# Redesigning a minibinder against XylDLEGF operon transcriptional activator 1

The target is the AraC/XylS-type helix-turn-helix domain of XylDLEGF operon transcriptional activator 1 from Pseudomonas putida.

Target sequence: ERVVQFIEENLKRNISLERLAELAMMSPRSLYNLFEKHAGTTPKNYIRNRKLESIRACLNDPSANVRSITEIALDYGFLHLGRFAENYRSAFGELPSDTLRQ

Starting binder: SGLEAEIIEAVLDAFPDEEGIRKMDNKLMEMMMASEDNEELQDFVEAMALALLKVLRVKDEYPDISDERIKEIGKKIVKEAYEKWRKKYEQ

Co-folded model of the target and the binder:
């Protein structure tokens, strides 16, 4: 819960496994087990998926005024735009441009 | 090639209009998906998307910038991105 809240508050920042483990007062191995047990995935995949969901929420929200998919992807730390697009389509079944279209 | 020239032309036509930039950014994202097995083309498309973002950042820094001036700056940014890409893939 505390780790999840930290992730949610820092989606536009670099979130290291070491920082998460320190926050949880856990070993990295224990942190992996926690995420697998409660979220069914790795901490790294959990964070990536949360970033993708946050981006999608912005693309669906007219008040967010997203003017560039390239910009928001980079703001969330996606350094390879092609890979971002592939991950987004894999997660949601559509391209970010499709989501923005409403 | 002819495809790259067409993409450059479309990118340059997007300036100075933010709606044009947004539409072109969307199209470039779609092209990245279509070119996933072509590293050279994918790098080119990514370079053009980053060029568009640089133009948006110039508009942020200079909100009263004239349409003619932003087009001039955009042409320079696109030319520099193209030259960097061309040197990497020379030929």
């Amino acid at each position: 819960e505390r780790v999840v809240q930290f992730i949610e508050e820092n989606l536009k920042r670099n979130i290291s496994l070491e920082r998460l483990a320190e926050l949880a007062m856990m070993s990295p191995r224990s942190l992996y087990n926690l995420f697998e047990k409660h979220a069914g995935t790795t901490p790294k995949n959990y964070i990536r998926n949360r970033k993708l969901e946050s981006i999608r929420a912005c693309l669906n929200d007219p008040s967010a005024n997203v003017r560039s998919i390239t910009e928001i992807a980079l703001d969330y730390g996606f350094l390879h735009l092609g890979r971002f697009a592939e991950n987004y389509r894999s997660a949601f079944g559509e391209l970010p441009s499709d989501t923005l279209r409403q | 090639s002819g495809l790259e020239a067409e993409i450059i032309e479309a990118v340059l036509d997007a300036f100075p209009d933010e709606e044009g930039i947004r539409k072109m950014d969307n199209k470039l994202m779609e092209m990245m998906m279509a070119s996933e097995d072509n590293e050279e083309l994918q790098d080119f498309v990514e370079a053009m998307a980053l060029a568009l973002l640089k133009v948006l950042r110039v508009k942020d820094e200079y909100p009263d910038i004239s349409d003619e001036r932003i087009k001039e700056i955009g042409k320079k940014i696109v030319k520099e991105a193209y030259e960097k890409w061309r040197k990497k893939y020379e030929q």

All structures and binding effects here are computed predictions, and none has been tested experimentally.

## Candidate 1

The starting binder, our first parent, receives Asp25 to His, Glu46 to Asp and Leu50 to Tyr. Binding-wise, this variant is predicted to be severely impaired, and it has no reliable placement on the target. In the parent, Asp25 on helix 2 hydrogen-bonds to the backbone of target Ile69 and Thr70, and to the Thr70 side chain. Histidine may fit that arrangement poorly, though the two helix 3 substitutions could also contribute.

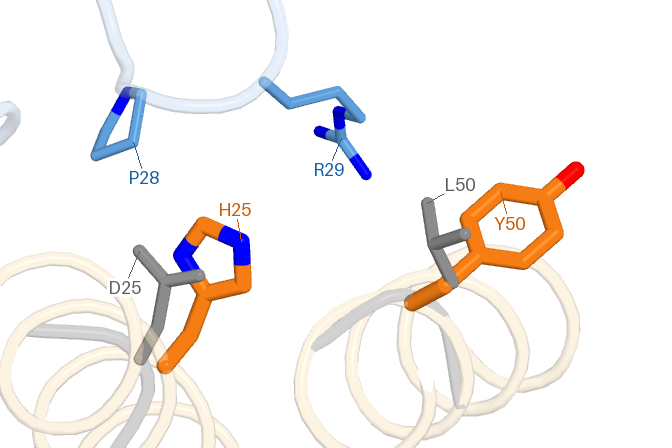
Asp25 to His and Leu50 to Tyr with target Pro28 and Arg29, the parent overlaid on the new pose (old side chains gray, new ones orange, target residues blue). Dashes in these pictures mark polar contacts in a single prediction; the discussion ignores those that don't recur across predictions.

## Candidate 2

The variant with Ala49 to Ser and Arg57 to Glu, both on helix 3, probably binds much less strongly, according to the prediction. No dependable complex emerges. The parent's Arg57 forms a salt bridge with target Glu71, so reversing its charge plausibly turns attraction into repulsion. Binder Ala49 only grazes the target.

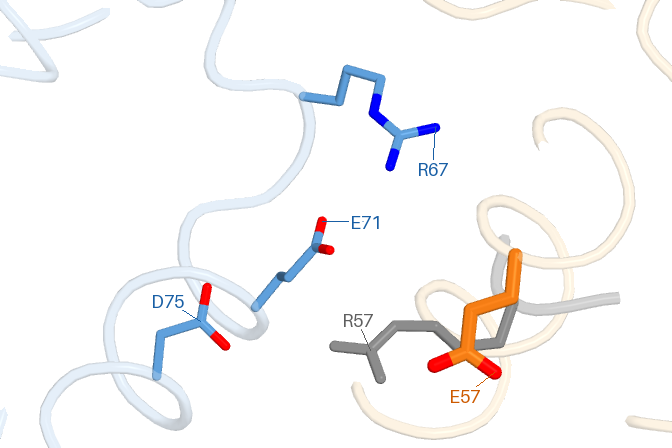
Arg57 to Glu with target Arg67, Glu71 and Asp75.

## Candidate 3

With Glu18 to Tyr, Ala49 to Tyr and Leu56 to Trp, predicted affinity is far lower than the parent's. Binder Leu56 originally rests against target Arg67, while the other two positions make only glancing contact. The aromatic rings may be too bulky, but the modeled complex is too uncertain to show a cause.

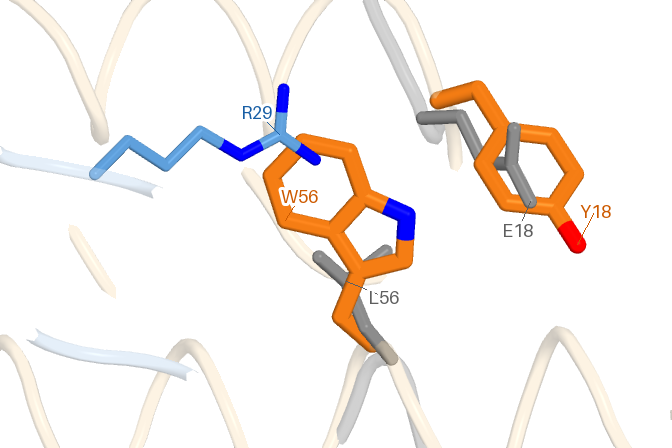
Leu56 to Trp and Glu18 to Tyr with target Arg29, the parent overlaid on the new pose.

## Candidate 4

The thing to know about Met32 to Ile and Leu53 to Ala is that they leave predicted binding about where it was. Isoleucine keeps methionine's hydrophobic contact with target Leu81. Alanine gives up most of leucine's packing on target Thr70 and Glu71. New hydrogen bonds elsewhere, including one from binder Asp25 to target Ser68, may compensate.

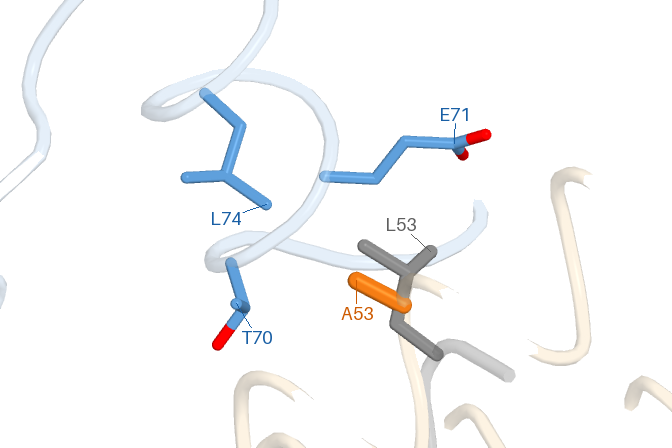
Leu53 to Ala with target Thr70, Glu71 and Leu74.

## Candidate 5

Next come Arg22 to Pro, Met33 to Glu and Leu53 to Ala. Binding-wise, the variant is predicted to be essentially unchanged. Binder Glu33 trades methionine's packing on target Ala85, Glu86 and Arg89 for hydrogen bonds to target Ser97, perhaps an even exchange. Binder Pro22 still meets target Arg67, and Ala53 still reaches target Thr70.

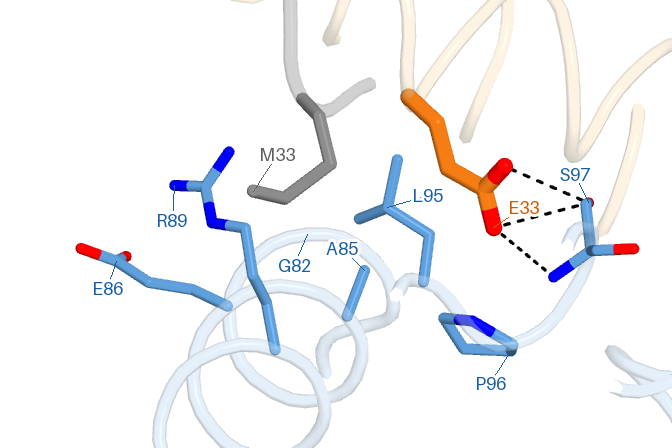
Met33 to Glu with target Ala85, Glu86, Arg89, Leu95 and Ser97.

## Candidate 6

The variant with Asn26 to Ser and Glu46 to Leu is expected to bind about as strongly as the parent. The shorter serine loses contact with target Ser97, and leucine lies against target Leu79 where glutamate met Leu81. The binder shifts, bringing its Ile21 against target Ser68, and seems to find a comparable fit.

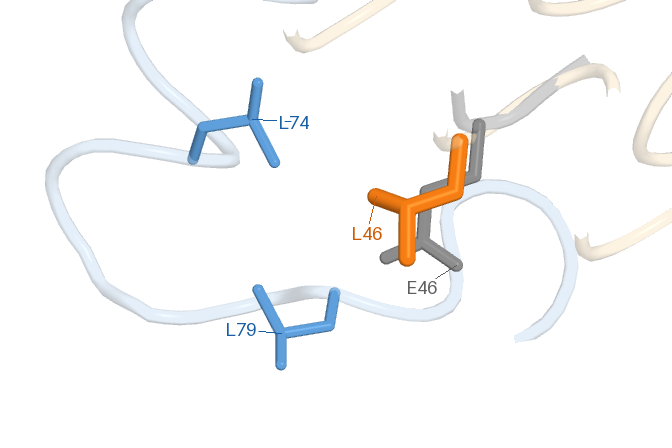
Glu46 to Leu with target Leu74 and Leu79, the parent overlaid on the new pose.

## Candidate 7

For Asp25 to Ala, Asn26 to Tyr and Leu56 to Gln, computed affinity falls far below the parent's. The binder has no well-defined position. Alanine cannot make aspartate's side-chain hydrogen bonds to target Ile69 and Thr70, a likely cost. The other substitutions may also disturb packing on target Ser97 and Arg67.

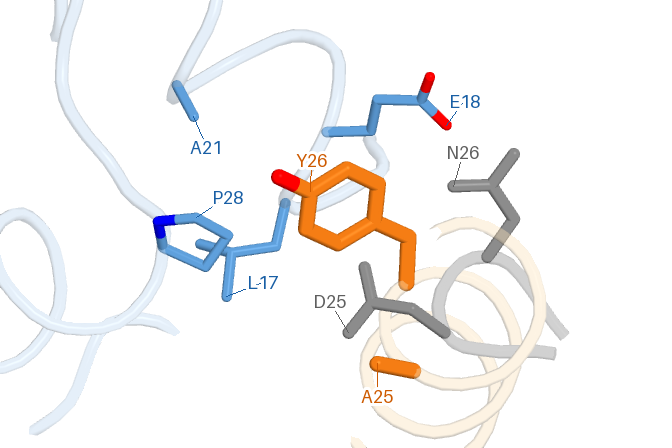
Asn26 to Tyr and Asp25 to Ala with target Leu17, Glu18, Ala21 and Pro28, the parent overlaid on the new pose.

## Candidate 8

The thing to know about Met29 to Leu, Met33 to Val and Glu46 to Gln is that together they greatly strengthen the predicted interaction. This candidate becomes the parent.

On helix 2, Leu29 keeps the contact with target Ile69 and exchanges target Phe84 for Ala85 and Pro96. The smaller Val33 retains target Leu95 from methionine's wider footprint. On helix 3, Gln46 still touches target Leu81 and adds hydrogen bonds to the backbone of target Leu79 and Leu81.

Glutamine's amide can both donate and accept hydrogen bonds, which may suit this loop, and branched side chains have less flexibility to lose on binding than methionine. No single substitution can take the credit.

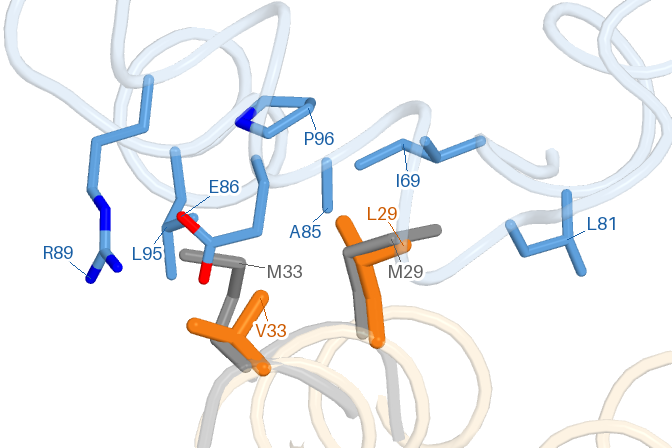
Met29 to Leu and Met33 to Val with target Ile69, Ala85, Leu95 and Pro96.

## Candidate 9

Helix 3 now receives Leu53 to Asn, Arg57 to Ala and Asp60 to Trp. Binding-wise, the modeled variant is impaired. Binder Arg57's salt bridges to target Glu71 and Asp75 disappear, as does Asp60's to target Arg67. Asparagine hydrogen-bonds to target Ser68 and tryptophan leans on target Arg67, but these apparently cannot replace the paired charges.

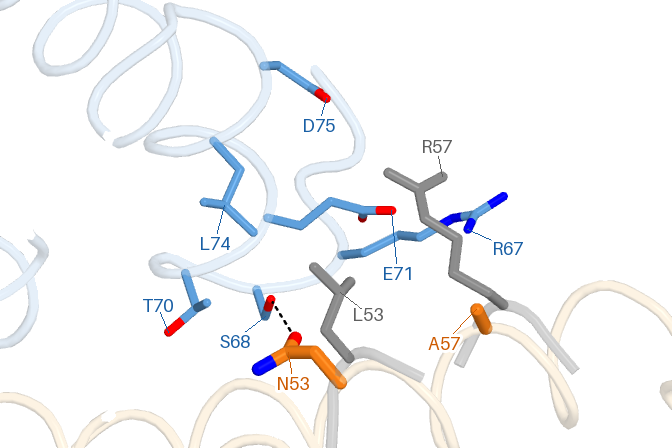
Leu53 to Asn and Arg57 to Ala with target Arg67, Ser68, Thr70, Glu71 and Asp75.

## Candidate 10

The variant with Leu29 to Phe, Val33 to Met and Gln46 to Glu is predicted to bind slightly less strongly. Phenylalanine spreads across target Ile69, Thr70, Leu81, Phe84 and Ala85, and methionine regains target Ala85 and Glu86. Glutamate, lacking an amide donor, loses the bond to the backbone of target Leu79, which may offset the extra packing.

This sequence differs from the starting binder only at position 29, yet stays close to the much improved parent. That suggests methionine is a relatively poor fit there.

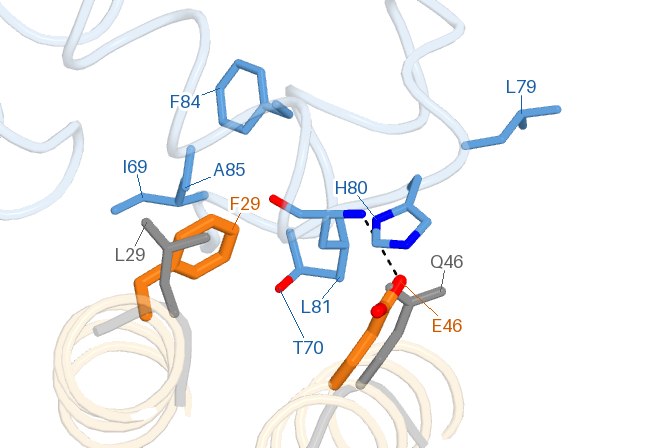
Leu29 to Phe and Gln46 to Glu with target Ile69, Leu79, Leu81, Phe84 and Ala85.

## Candidate 11

With Arg22 to Pro, Asn26 to Glu and Leu53 to Met, modeled affinity is lower than the parent's. Proline keeps the contact with target Arg67, glutamate adds a salt bridge to target Arg101, and methionine extends to target Ser68. These contacts do not explain the decline, although binder Glu30's lost hydrogen bond to target Ser97 may matter.

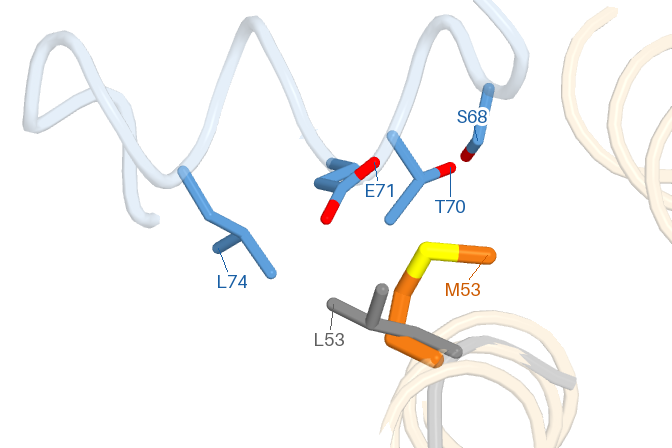
Leu53 to Met with target Ser68, Thr70, Glu71 and Leu74.

## Candidate 12

The thing to know about Asn26 to Met and Glu30 to Asp is that they slightly strengthen the computed interaction. Both carry forward into a new parent. Where asparagine touched only target Ser97, methionine also reaches target Leu100 and Arg101. The shorter Asp30 keeps the hydrogen bond to target Ser97 and the salt bridge to target Arg101, but no longer sits close to target Asp98. Added packing, reduced repulsion or both could account for the gain.

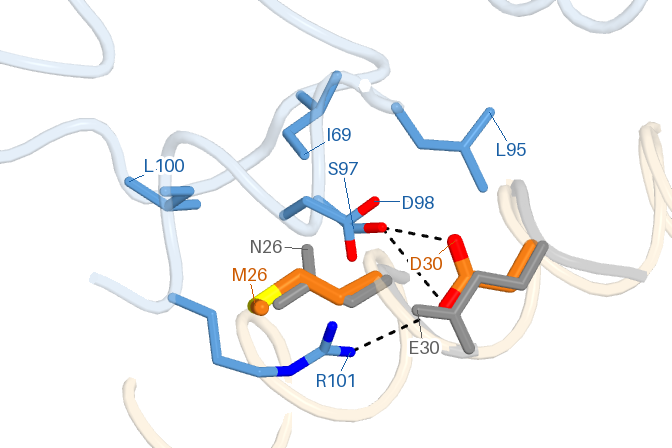
Asn26 to Met and Glu30 to Asp with target Ser97, Asp98, Leu100 and Arg101.

## Candidate 13

Binding-wise, the variant with Met26 to Ala and Ala49 to Leu is expected to be roughly unchanged. Alanine surrenders the packing on target Ser97, Leu100 and Arg101, while binder Leu49 and Leu29 both gain contact with target Leu81. Hydrophobic contact gained on one patch may balance that lost on another.

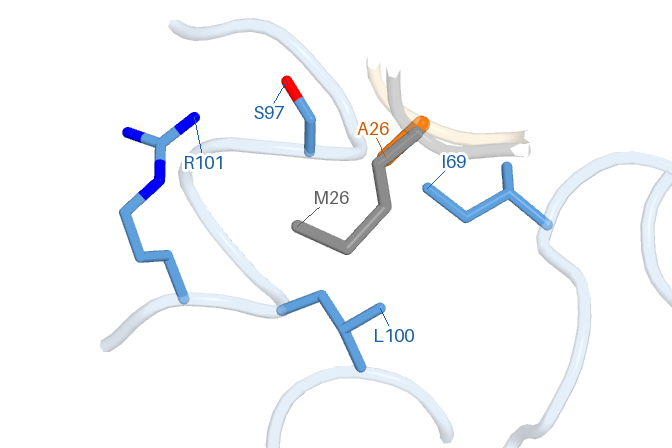
Met26 to Ala with target Ile69, Ser97, Leu100 and Arg101.

## Candidate 14

The variant with Val33 to Tyr and Leu53 to Asn probably binds as strongly as the parent, going by the prediction. Tyrosine retains target Ala85 and Leu95 and reaches Glu86 and Arg89 too. Asparagine leaves target Thr70 and Glu71 for Leu74. Binder Asp30 loses its salt bridge and Gln46 its bond to target Leu79, possibly canceling any benefit from the ring.

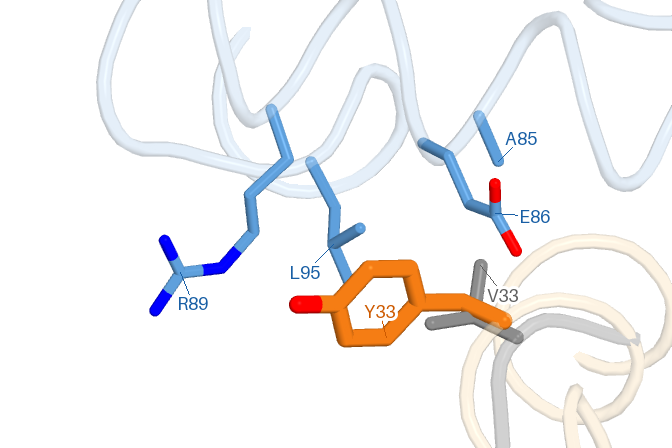
Val33 to Tyr with target Ala85, Glu86, Arg89 and Leu95.

## Candidate 15

For Asp30 to Thr, Gln42 to Tyr and Arg57 to Tyr, predicted affinity is below the parent's. Binder Tyr42 packs and hydrogen-bonds around target His80 and Gly82, which glutamine hardly reached. However, threonine loses aspartate's links to target Ser97 and Arg101, and binder Tyr57 offers a hydrogen bond to target Glu71 in place of salt bridges to Glu71 and Asp75. The losses seem to outweigh the additions.

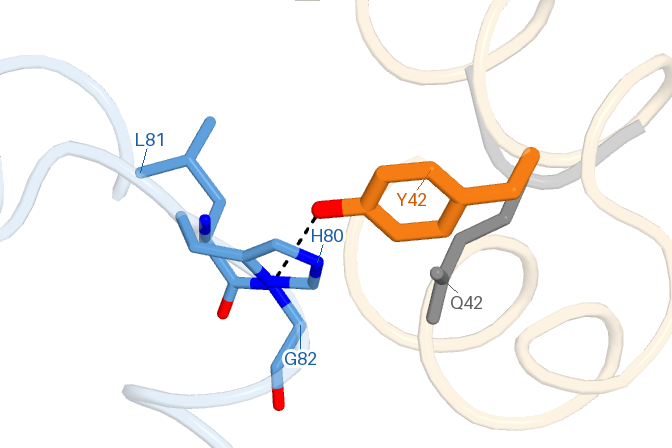
Gln42 to Tyr with target His80, Leu81 and Gly82.

## Candidate 16

The thing to know about Arg22 to Lys and Glu36 to Lys is that they strengthen the modeled interaction a little, making this candidate the parent. Binder Lys22 keeps arginine's contact with target Arg67 and adds target Leu100. In the binder loop after helix 2, Lys36 replaces a negative charge near target Glu86. It scarcely contacts that residue, so any benefit there likely comes from relieving repulsion.

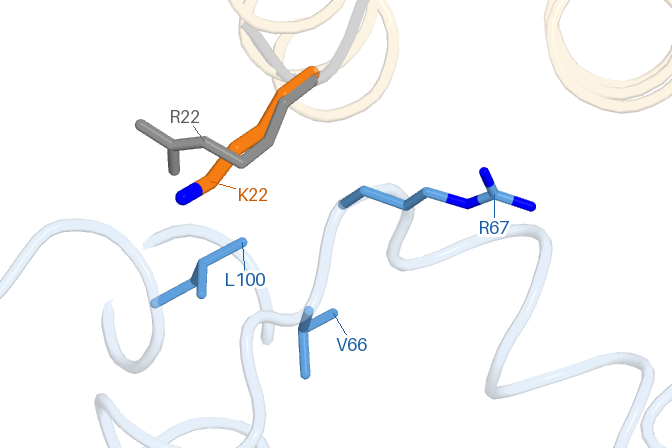
Arg22 to Lys with target Val66, Arg67 and Leu100.

## Candidate 17

Binding-wise, the variant with Asp30 to Tyr and Gln42 to Thr is predicted to be impaired. Tyrosine gives up the hydrogen bond to target Ser97 and merely brushes target Leu95. Threonine loses an already faint contact with target His80 and Gly82, so the missing hydrogen bond is the likelier cause.

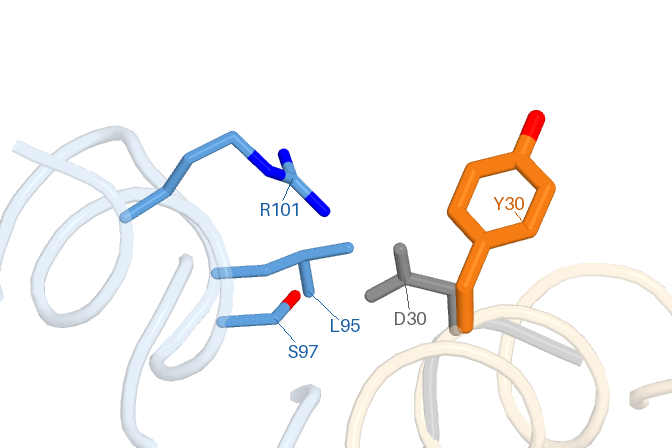
Asp30 to Tyr with target Leu95, Ser97 and Arg101.

## Candidate 18

The variant with Asp25 to Gln and Met26 to Glu is expected to bind far less strongly. Glutamine hydrogen-bonds to target Ser68 but loses aspartate's bonds to target Ile69 and Thr70. These residues begin a helix, where exposed backbone NH groups typically welcome a short, negatively charged side chain. Glutamate also forfeits most of methionine's packing on target Ser97, Leu100 and Arg101, so both substitutions may hurt.

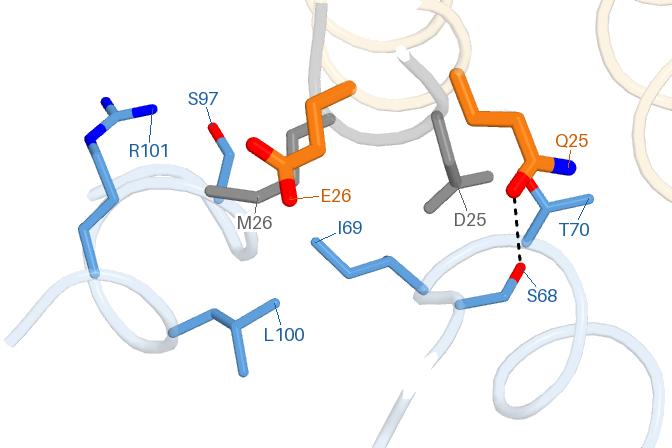
Met26 to Glu and Asp25 to Gln with target Ser68, Ile69, Thr70, Ser97, Leu100 and Arg101.

## Candidate 19

With Lys22 to Glu and Leu29 to Met, computed affinity is lower than the parent's. Glutamate loses target Leu100 and touches target Arg67 without forming a salt bridge. Methionine keeps target Ile69 but swaps target Leu81 for Phe84, as in the starting binder. Its flexibility may be a cost, though the two effects cannot be separated.

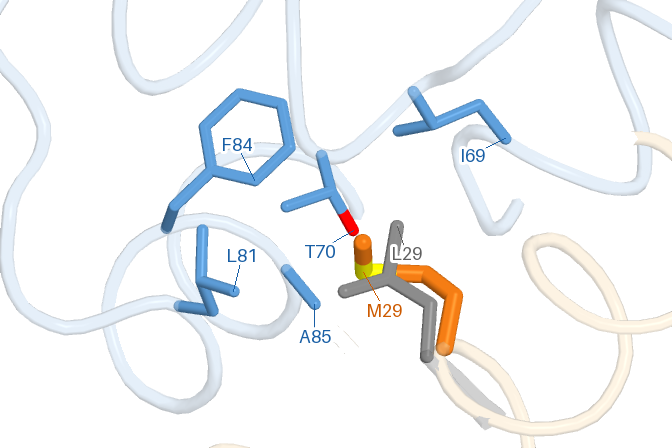
Leu29 to Met with target Ile69, Leu81 and Phe84.

## What this target wants from a binder

Candidate 16 is the best design overall, with a confidently modeled interface and predicted binding far stronger than the starting binder's. It carries Arg22 to Lys, Asn26 to Met, Met29 to Leu, Glu30 to Asp, Met33 to Val, Glu36 to Lys and Glu46 to Gln.

Final binder: SGLEAEIIEAVLDAFPDEEGIKKMDMKLLDMMVASKDNEELQDFVQAMALALLKVLRVKDEYPDISDERIKEIGKKIVKEAYEKWRKKYEQ

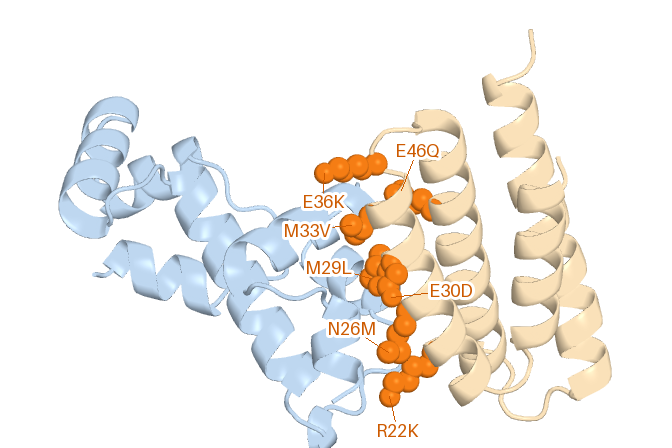
The whole final complex, with the target pale blue, the binder pale orange and side chains that differ from the start as orange spheres.

Because substitutions come in groups, individual preferences are inferences. The predictions favor a set of polar anchors on the binder: Asp25 at the start of the target's Ile69 helix, an acidic residue at 30 for target Ser97, and glutamine at 46 for the backbone of target Leu79 and Leu81. They also favor complementary charges, with binder Arg57 facing target Glu71 and binder Asp60 facing target Arg67.

Between these anchors, the predictions favor hydrophobic packing: leucine at binder position 29 against target Ile69 and Leu81, and methionine or isoleucine at 32 against target Leu81. Binder Met26 and Lys22, both reaching target Leu100, accompany small gains, as does removing the negative charge at 36. Binder positions 33 and 53 accept varied side chains.

The changes to avoid are replacing binder Asp25 or Arg57, removing the acid at 30, placing glutamate at 26 and returning methionine to 29. Every candidate that does one of these is predicted to bind less well than its parent, even when it gains contacts elsewhere.